Mutational analysis of a nanobody designed against alkylmercury lyase

The target was an alkylmercury lyase from Mycobacteriales, possibly a single domain of it, with the sequence: MMNLEILYVPGCPNAAVLDQRLRRAATGQPMELHIAHRVVEDVDRARVTGMAGSPTLLVDGRDPFAIPGQAPSLSCRLYPREDGGLDGAPSVAVLHEALFPLAARS

The binder was a nanobody (VHH), with the starting sequence: EVQLVESGGGLVQAGGSLRLSCAASGFNVSDYGMGWYRQAPGKQRVVVASIYISGLRLYPDSVKGRFTISRDNAKNTVYLQMNSLKPEDTAVYYCAKADYEDGFKNHWGQGTQVTVSS

Co-folded model of the target and the binder:
């Protein structure tokens, strides 16, 4: 069982996009997912929960997309695409690699 | 006992190139977001390159097209290729590792000096 948390600000349309992509990324995998949605409304809560922009994914309490220099933030979180553009959530392929790193790399 | 050891700095003329290396121990560089920071005297450390676990890379506009971050997972090493160097690139360069448990916490190395003369 894998515990996923989606941290987001009220009204963020990308929280649902992230949920949908997570479920697609887990399709065909034997692991059961628990996905919790948690609303974060201030910077102090963002720091405590680990939200570095909306939405943030935690996989068993850890942010697989953490990079050096990120800060707690209520702003939209943007994720790089291969074409050089930005997306409001990671792609299904990127999420699959984050959830199942050994399986994705064989 | 995360350790990051930077090397490859030195003195170079403007327009030149350098390749910095960051030898990591205590963790696998493929499992974490990694980056390079620089700090000029009297200034704050600023990020100049990041690489996600996925391998996607991000650069501020000031170095985009000139700097390239990469990693060699077999050697557990992260690189910064710096081309078309300018005097304003003069700084101590630090390798950095993101922490998964606290995504706002960083681990840094001791740094390597890069000096670009005009």
């Amino acid at each position: 069982m894998m515990n996923l948390e989606i941290l987001y600000v009220p009204g963020c349309p990308n929280a649902a996009v992230l949920d949908q992509r997570l479920r697609r990324a887990a399709t065909g995998q034997p692991m059961e997912l628990h996905i919790a949605h948690r609303v974060v409304e201030d910077v102090d809560r963002a720091r405590v929960t680990g939200m570095a922009g909306s939405p943030t994914l935690l996989v068993d309490g850890r942010d697989p997309f953490a990079i050096p220099g990120q800060a707690p933030s209520l702003s939209c979180r943007l994720y790089p695409r291969e074409d050089g553009g930005l997306d409001g959530a990671p792609s299904v392929a990127v999420l699959h690699e984050a959830l199942f790193p050994l399986a994705a790399r064989s | 006992e995360v350790q990051l050891v930077e090397s490859g700095g030195g003195l170079v003329q403007a327009g030149g190139s350098l390749r910095l290396s960051c030898a990591a121990s205590g963790f696998n560089v493929s499992d974490y977001g990694m980056g390079w920071y620089r700090q000029a005297p009297g200034k704050q450390r600023v990020v100049v390159a990041s690489i996600y676990i996925s391998g996607l890379r991000l650069y501020p506009d000031s170095v985009k097209g000139r700097f390239t971050i990469s990693r060699d997972n077999a050697k557990n090493t992260v690189y910064l290729q710096m081309n078309s160097l300018k005097p304003e690139d003069t700084a101590v360069y630090y390798c950095a590792k993101a922490d998964y448990e606290d995504g706002f916490k960083n681990h840094w190395g001791q740094g390597t000096q890069v000096t670009v003369s005009s």

The site consisted mainly of a target loop running from Asp60 to Pro72, bordered by residues in the stretches Ala46 to Ala52 and Pro80 to Glu82 and by a C-terminal helix. Numbering is sequential along each chain and follows no antibody scheme. Every structure and binding effect described here was computed rather than measured. Each mutant was made from, and compared with, the working design, meaning the best design up to that point.

1. Gly35→Met altered a CDR1 residue that only grazed target Pro68. The mutation tended to worsen predicted binding and was dropped. The mutant could not be placed reliably on the target, possibly because methionine needed more room than the loop allowed.

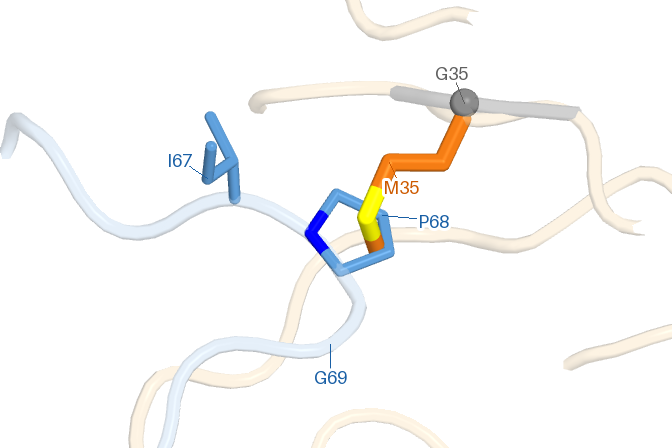
Gly35→Met laid onto the earlier pose near target Ile67, Pro68 and Gly69, with the old residue gray, the new orange and the target blue. Here and below, any dashes link polar atoms that lie close in one sampled model; the text follows the consensus of the predictions, so the two can differ.

2. Glu101→Gln neutralized a CDR3 residue that had no stable target contact. Predicted binding was essentially unaffected, and glutamate stayed. Glutamine brushed several target residues, including Arg62, and binder Tyr100 gained a contact with target Ala52, but these apparently added little.

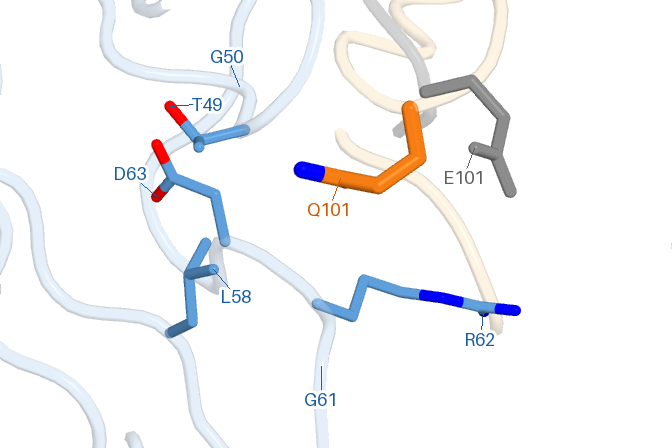
Glu101→Gln near target Gly50, Arg62 and Asp63, with the old binder laid onto the new pose.

3. Gly33→Val added a branched side chain in CDR1, where glycine lightly touched target Ala66, Ile67 and Pro68. The mutant ranked below the working design in predicted binding and was discarded. No dependable binding mode emerged, suggesting that valine crowded the loop.

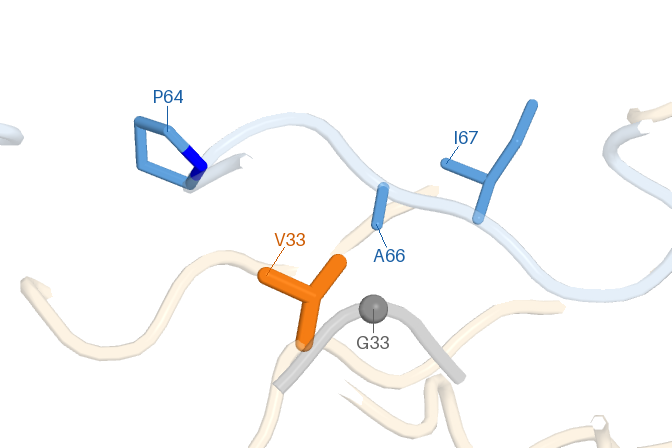
Gly33→Val beside target Pro64, Ala66 and Ile67.

4. Ser54→Val replaced a CDR2 residue in marginal contact with target Glu97. Predicted binding improved greatly, and the mutant became the working design. Valine rested against target Ala98, probably burying nonpolar helix surface that the smaller, polar serine had left uncovered.

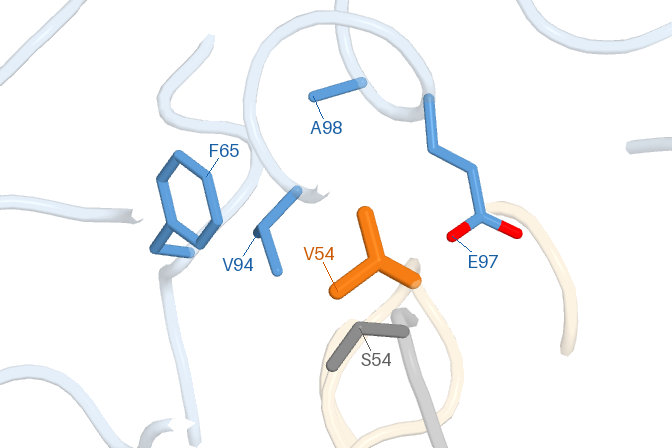
Ser54→Val beside target Phe65, Val94, Glu97 and Ala98.

5. Asp102→Asn removed the charge from a CDR3 residue with no persistent target contact. Modelled binding suffered, so aspartate stayed. Asparagine also found no steady partner, while binder Leu58 replaced binder Leu56 against target Pro80. These contacts did not clearly explain the loss.

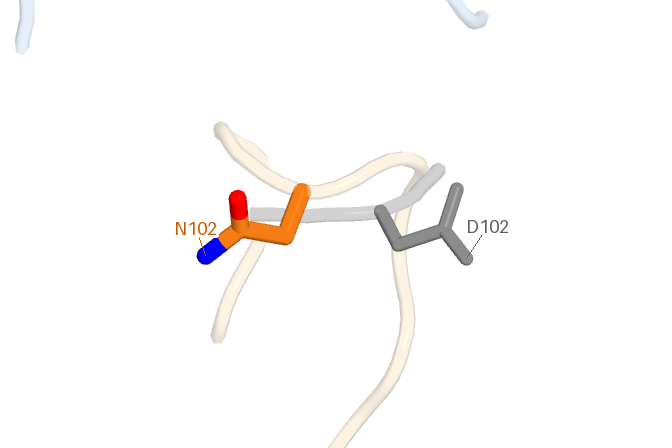
Asp102→Asn, with no target residue near enough to draw.

6. Asn106→Ile changed a CDR3 residue that lay against target Pro68 and hydrogen-bonded to the backbone of target Gly69. The mutant ranked above the working design in predicted binding and replaced it. Isoleucine packed against both residues, and covering this nonpolar turn presumably outweighed the lost hydrogen bond.

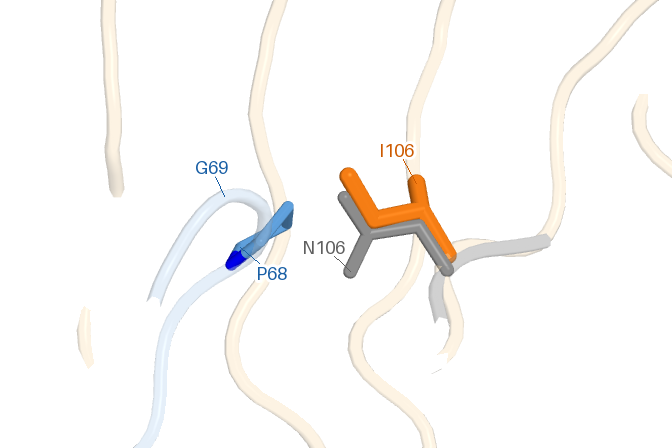
Asn106→Ile beside target Pro68 and Gly69.

7. Ala98→Leu enlarged a CDR3 side chain seated on target Ile67 and Pro68. The mutation sharply worsened predicted binding and was dropped. The modelled complex became uncertain, probably because leucine overfilled a space suited to a methyl group.

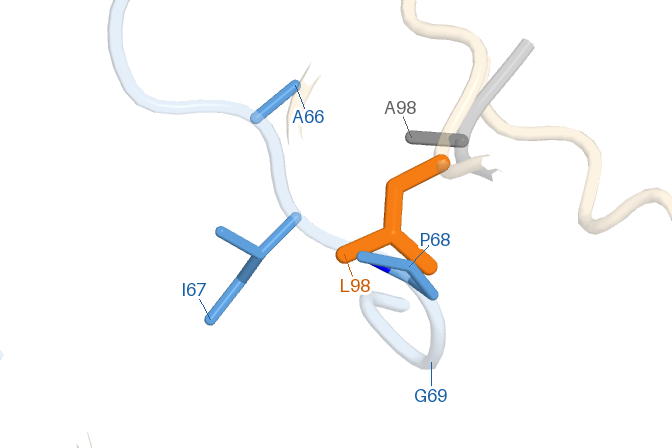
Ala98→Leu laid onto the earlier pose near target Ala66 to Gly69.

8. Glu101→Pro replaced the CDR3 glutamate, which still lacked a steady target contact. Computed binding improved, and the mutation was kept. Proline made no stable contact either. Since glutamine had removed the charge without benefit, a stiffer CDR3 backbone was the likelier explanation.

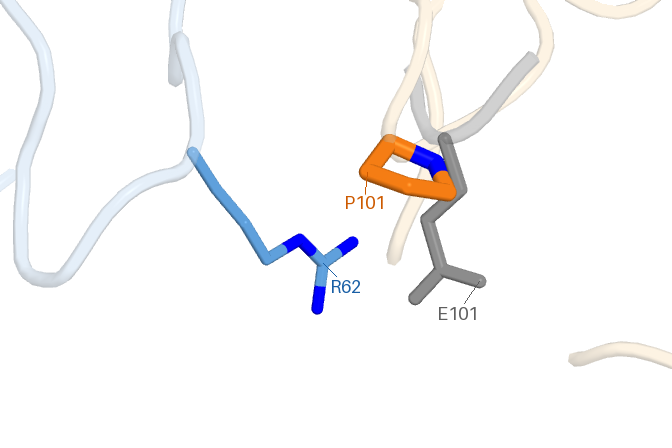
Glu101→Pro beside target Arg62.

9. Val54→Lys put a positive charge where the CDR2 valine met target Glu97 and Ala98. The mutant ranked far below the working design in predicted binding and was discarded. It had no reliable placement, despite the nearby glutamate, which suggested that this patch preferred a compact nonpolar group.

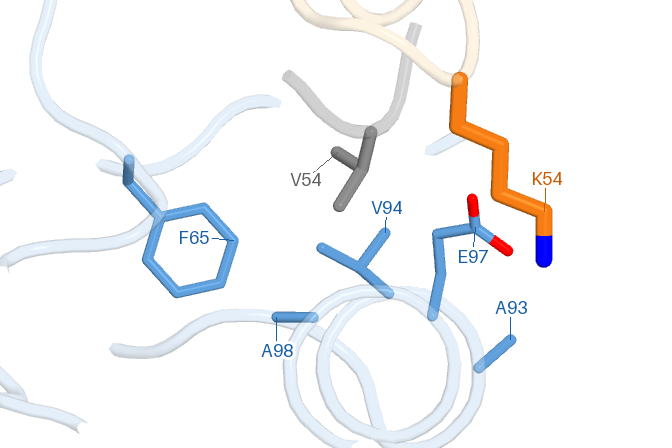
Val54→Lys beside target Phe65, Val94, Glu97 and Ala98.

10. Gly33→Ser introduced a small polar side chain where the CDR1 glycine skimmed target Ala66 to Pro68. Predicted binding worsened greatly, and glycine stayed. As with valine, no convincing complex resulted, so the position probably required either glycine's size or its backbone freedom.

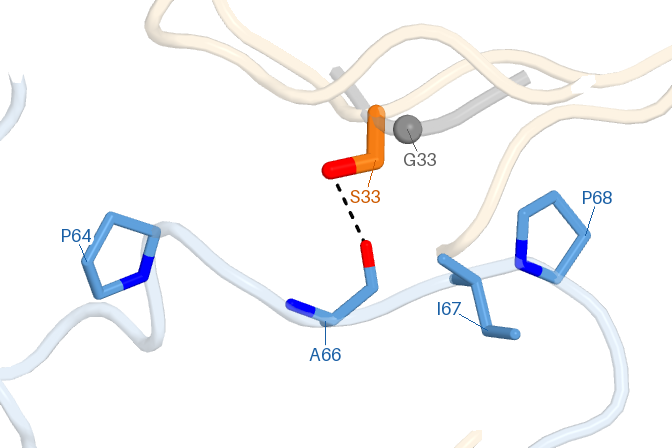
Gly33→Ser beside target Pro64, Ala66, Ile67 and Pro68.

11. Asp102→Asn was made in the current working design, whose CDR3 aspartate had no lasting target contact. Modelled binding improved, and the mutation was retained. Asparagine packed against target Gly50 and formed a backbone hydrogen bond to target Gln70, while binder Gly103 bonded backbone to backbone with that glutamine. The contrast with mutant 5 suggested that Pro101, Ile106 or both had repositioned the binder's CDR3.

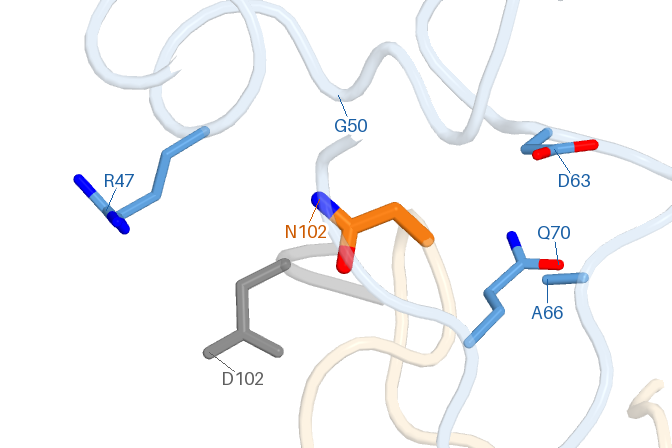
Asp102→Asn near target Gly50, Asp63 and Gln70, with the old binder laid onto the new pose.

12. Phe104→Pro removed a CDR3 aromatic ring nestled among target Arg47, Gly50, Ala52, Gln70, Ala71 and Pro72. The mutant fell far below the working design in predicted binding and was dropped. Its position on the target was uncertain. Proline probably left this pocket unfilled and may also have distorted CDR3.

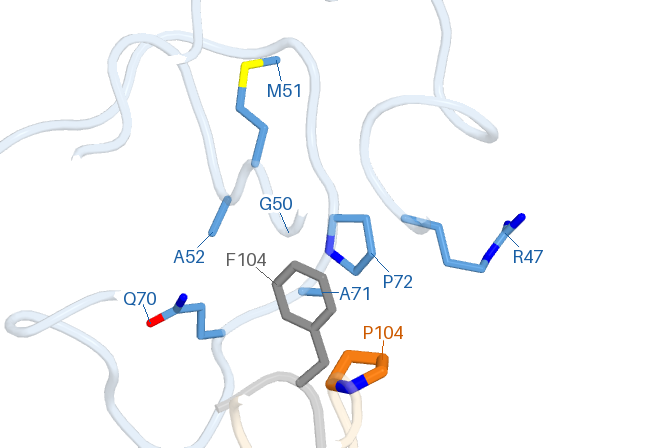
Phe104→Pro beside target Arg47, Gly50, Ala52, Gln70 and Pro72.

13. Phe104→Tyr added a hydroxyl to the same ring, in the pocket lined by target Arg47, Ala52 and Pro72. Predicted binding worsened severely, and phenylalanine stayed. Tyrosine kept most of the packing and hydrogen-bonded to the backbones of target Ala46 and Met51, but lost target Ala52. The new bonds may not have repaid the cost of burying a polar group.

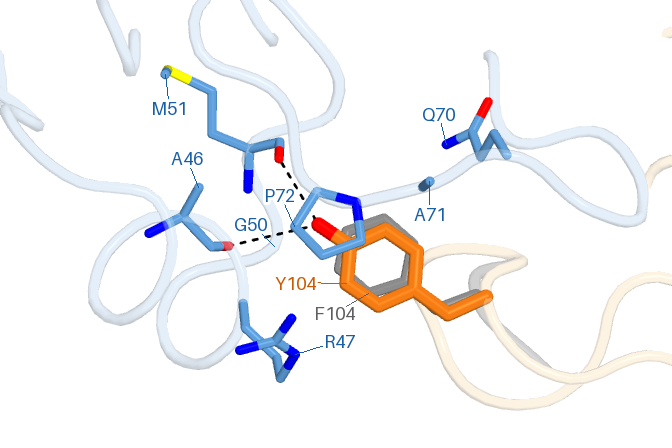
Phe104→Tyr beside target Ala46, Arg47, Met51 and Pro72.

14. Pro101→Asn replaced a CDR3 proline that by then rested on target Arg62 and shared a backbone-to-backbone hydrogen bond with target Asp63. Computed binding suffered heavily, so proline stayed. The mutant adopted no well-defined binding mode, consistent with proline having held the loop in shape.

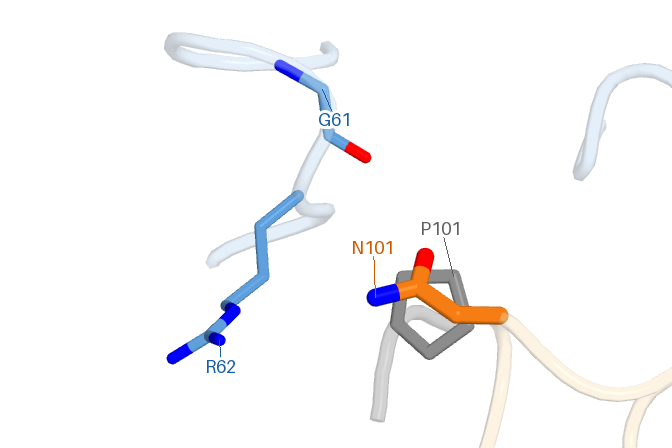
Pro101→Asn beside target Gly61 and Arg62.

15. Leu56→Asn substituted an amide for a CDR2 side chain lying across target Pro80 and Glu82. The mutant ranked far below the working design in predicted binding and was discarded. Asparagine exchanged that packing for a hydrogen bond to the backbone of target Pro80, apparently a poor substitute for nonpolar contact.

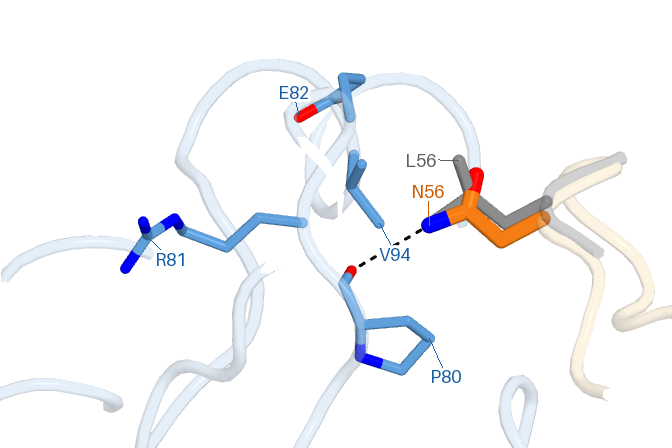
Leu56→Asn beside target Pro80, Arg81, Glu82 and Val94.

16. Lys97→Trp placed a bulky ring at the base of CDR3, where lysine scarcely reached target Pro68. The mutation greatly worsened predicted binding and was dropped. No trustworthy complex was obtained. So slight a contact did not explain the loss, although tryptophan may have disturbed the shape of CDR3.

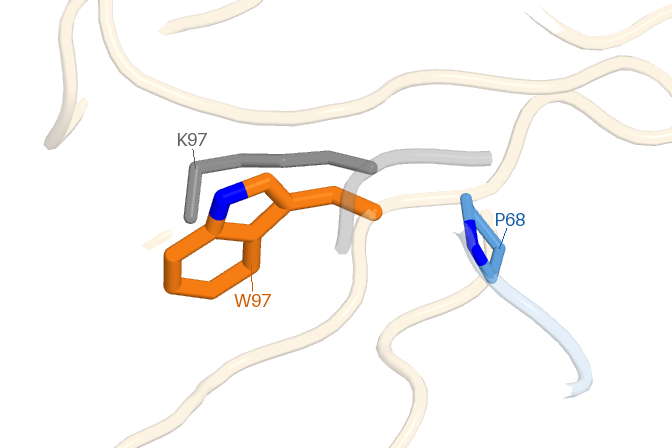
Lys97→Trp beside target Pro68.

17. Ser50→Phe enlarged a CDR2 residue that sat against target Ile67. Modelled binding suffered greatly, and serine stayed. The mutant could not be positioned with confidence, most likely because the ring competed for the space that target Ile67 occupied.

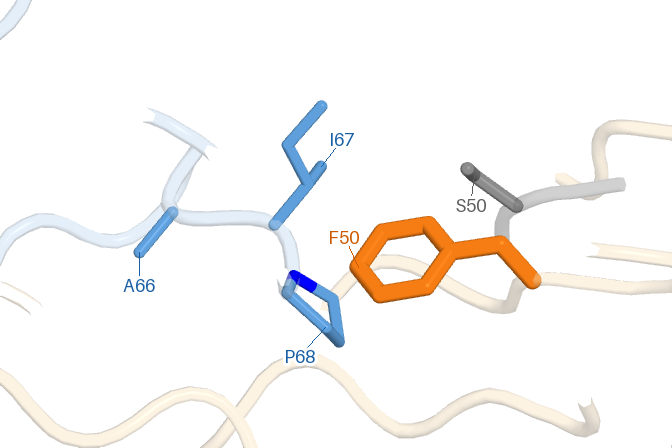
Ser50→Phe beside target Ala66, Ile67 and Pro68.

The best design overall was mutant 11, which carried Ser54→Val, Glu101→Pro, Asp102→Asn and Asn106→Ile. Its predicted binding was far better than that of the starting design, and its interface was modelled with confidence. Its sequence was: EVQLVESGGGLVQAGGSLRLSCAASGFNVSDYGMGWYRQAPGKQRVVVASIYIVGLRLYPDSVKGRFTISRDNAKNTVYLQMNSLKPEDTAVYYCAKADYPNGFKIHWGQGTQVTVSS

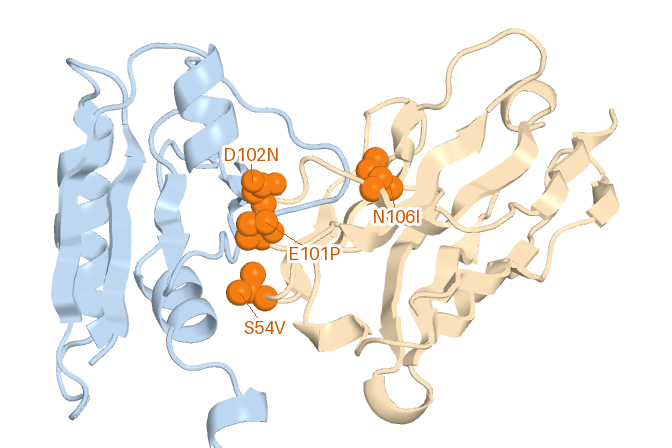
The final complex, with the target pale blue, the binder pale orange and side chains differing from the start shown as orange spheres.

Taken together, the predictions favored a binder that fitted closely around target Ile67, Pro68 and Gly69. Small binder residues (Gly33, Gly35, Ser50 and Ala98) appeared to leave room for this turn, while Ile106 covered it and framework Tyr37, which was not varied, hydrogen-bonded to its backbone. On the flanks, nonpolar binder side chains were preferred: Phe104 in the pocket between target Arg47 and Pro72, Val54 against target Ala98, and Leu56 on target Pro80. Within CDR3, the predictions favored a rigid Pro101 next to target Arg62 and Asp63, and a neutral Asn102, which helped only in the design already carrying Pro101 and Ile106. They disfavored added bulk around the central turn, including tryptophan at binder position 97, as well as lysine at binder position 54 and polar groups at binder positions 56 and 104, even where these formed new hydrogen bonds.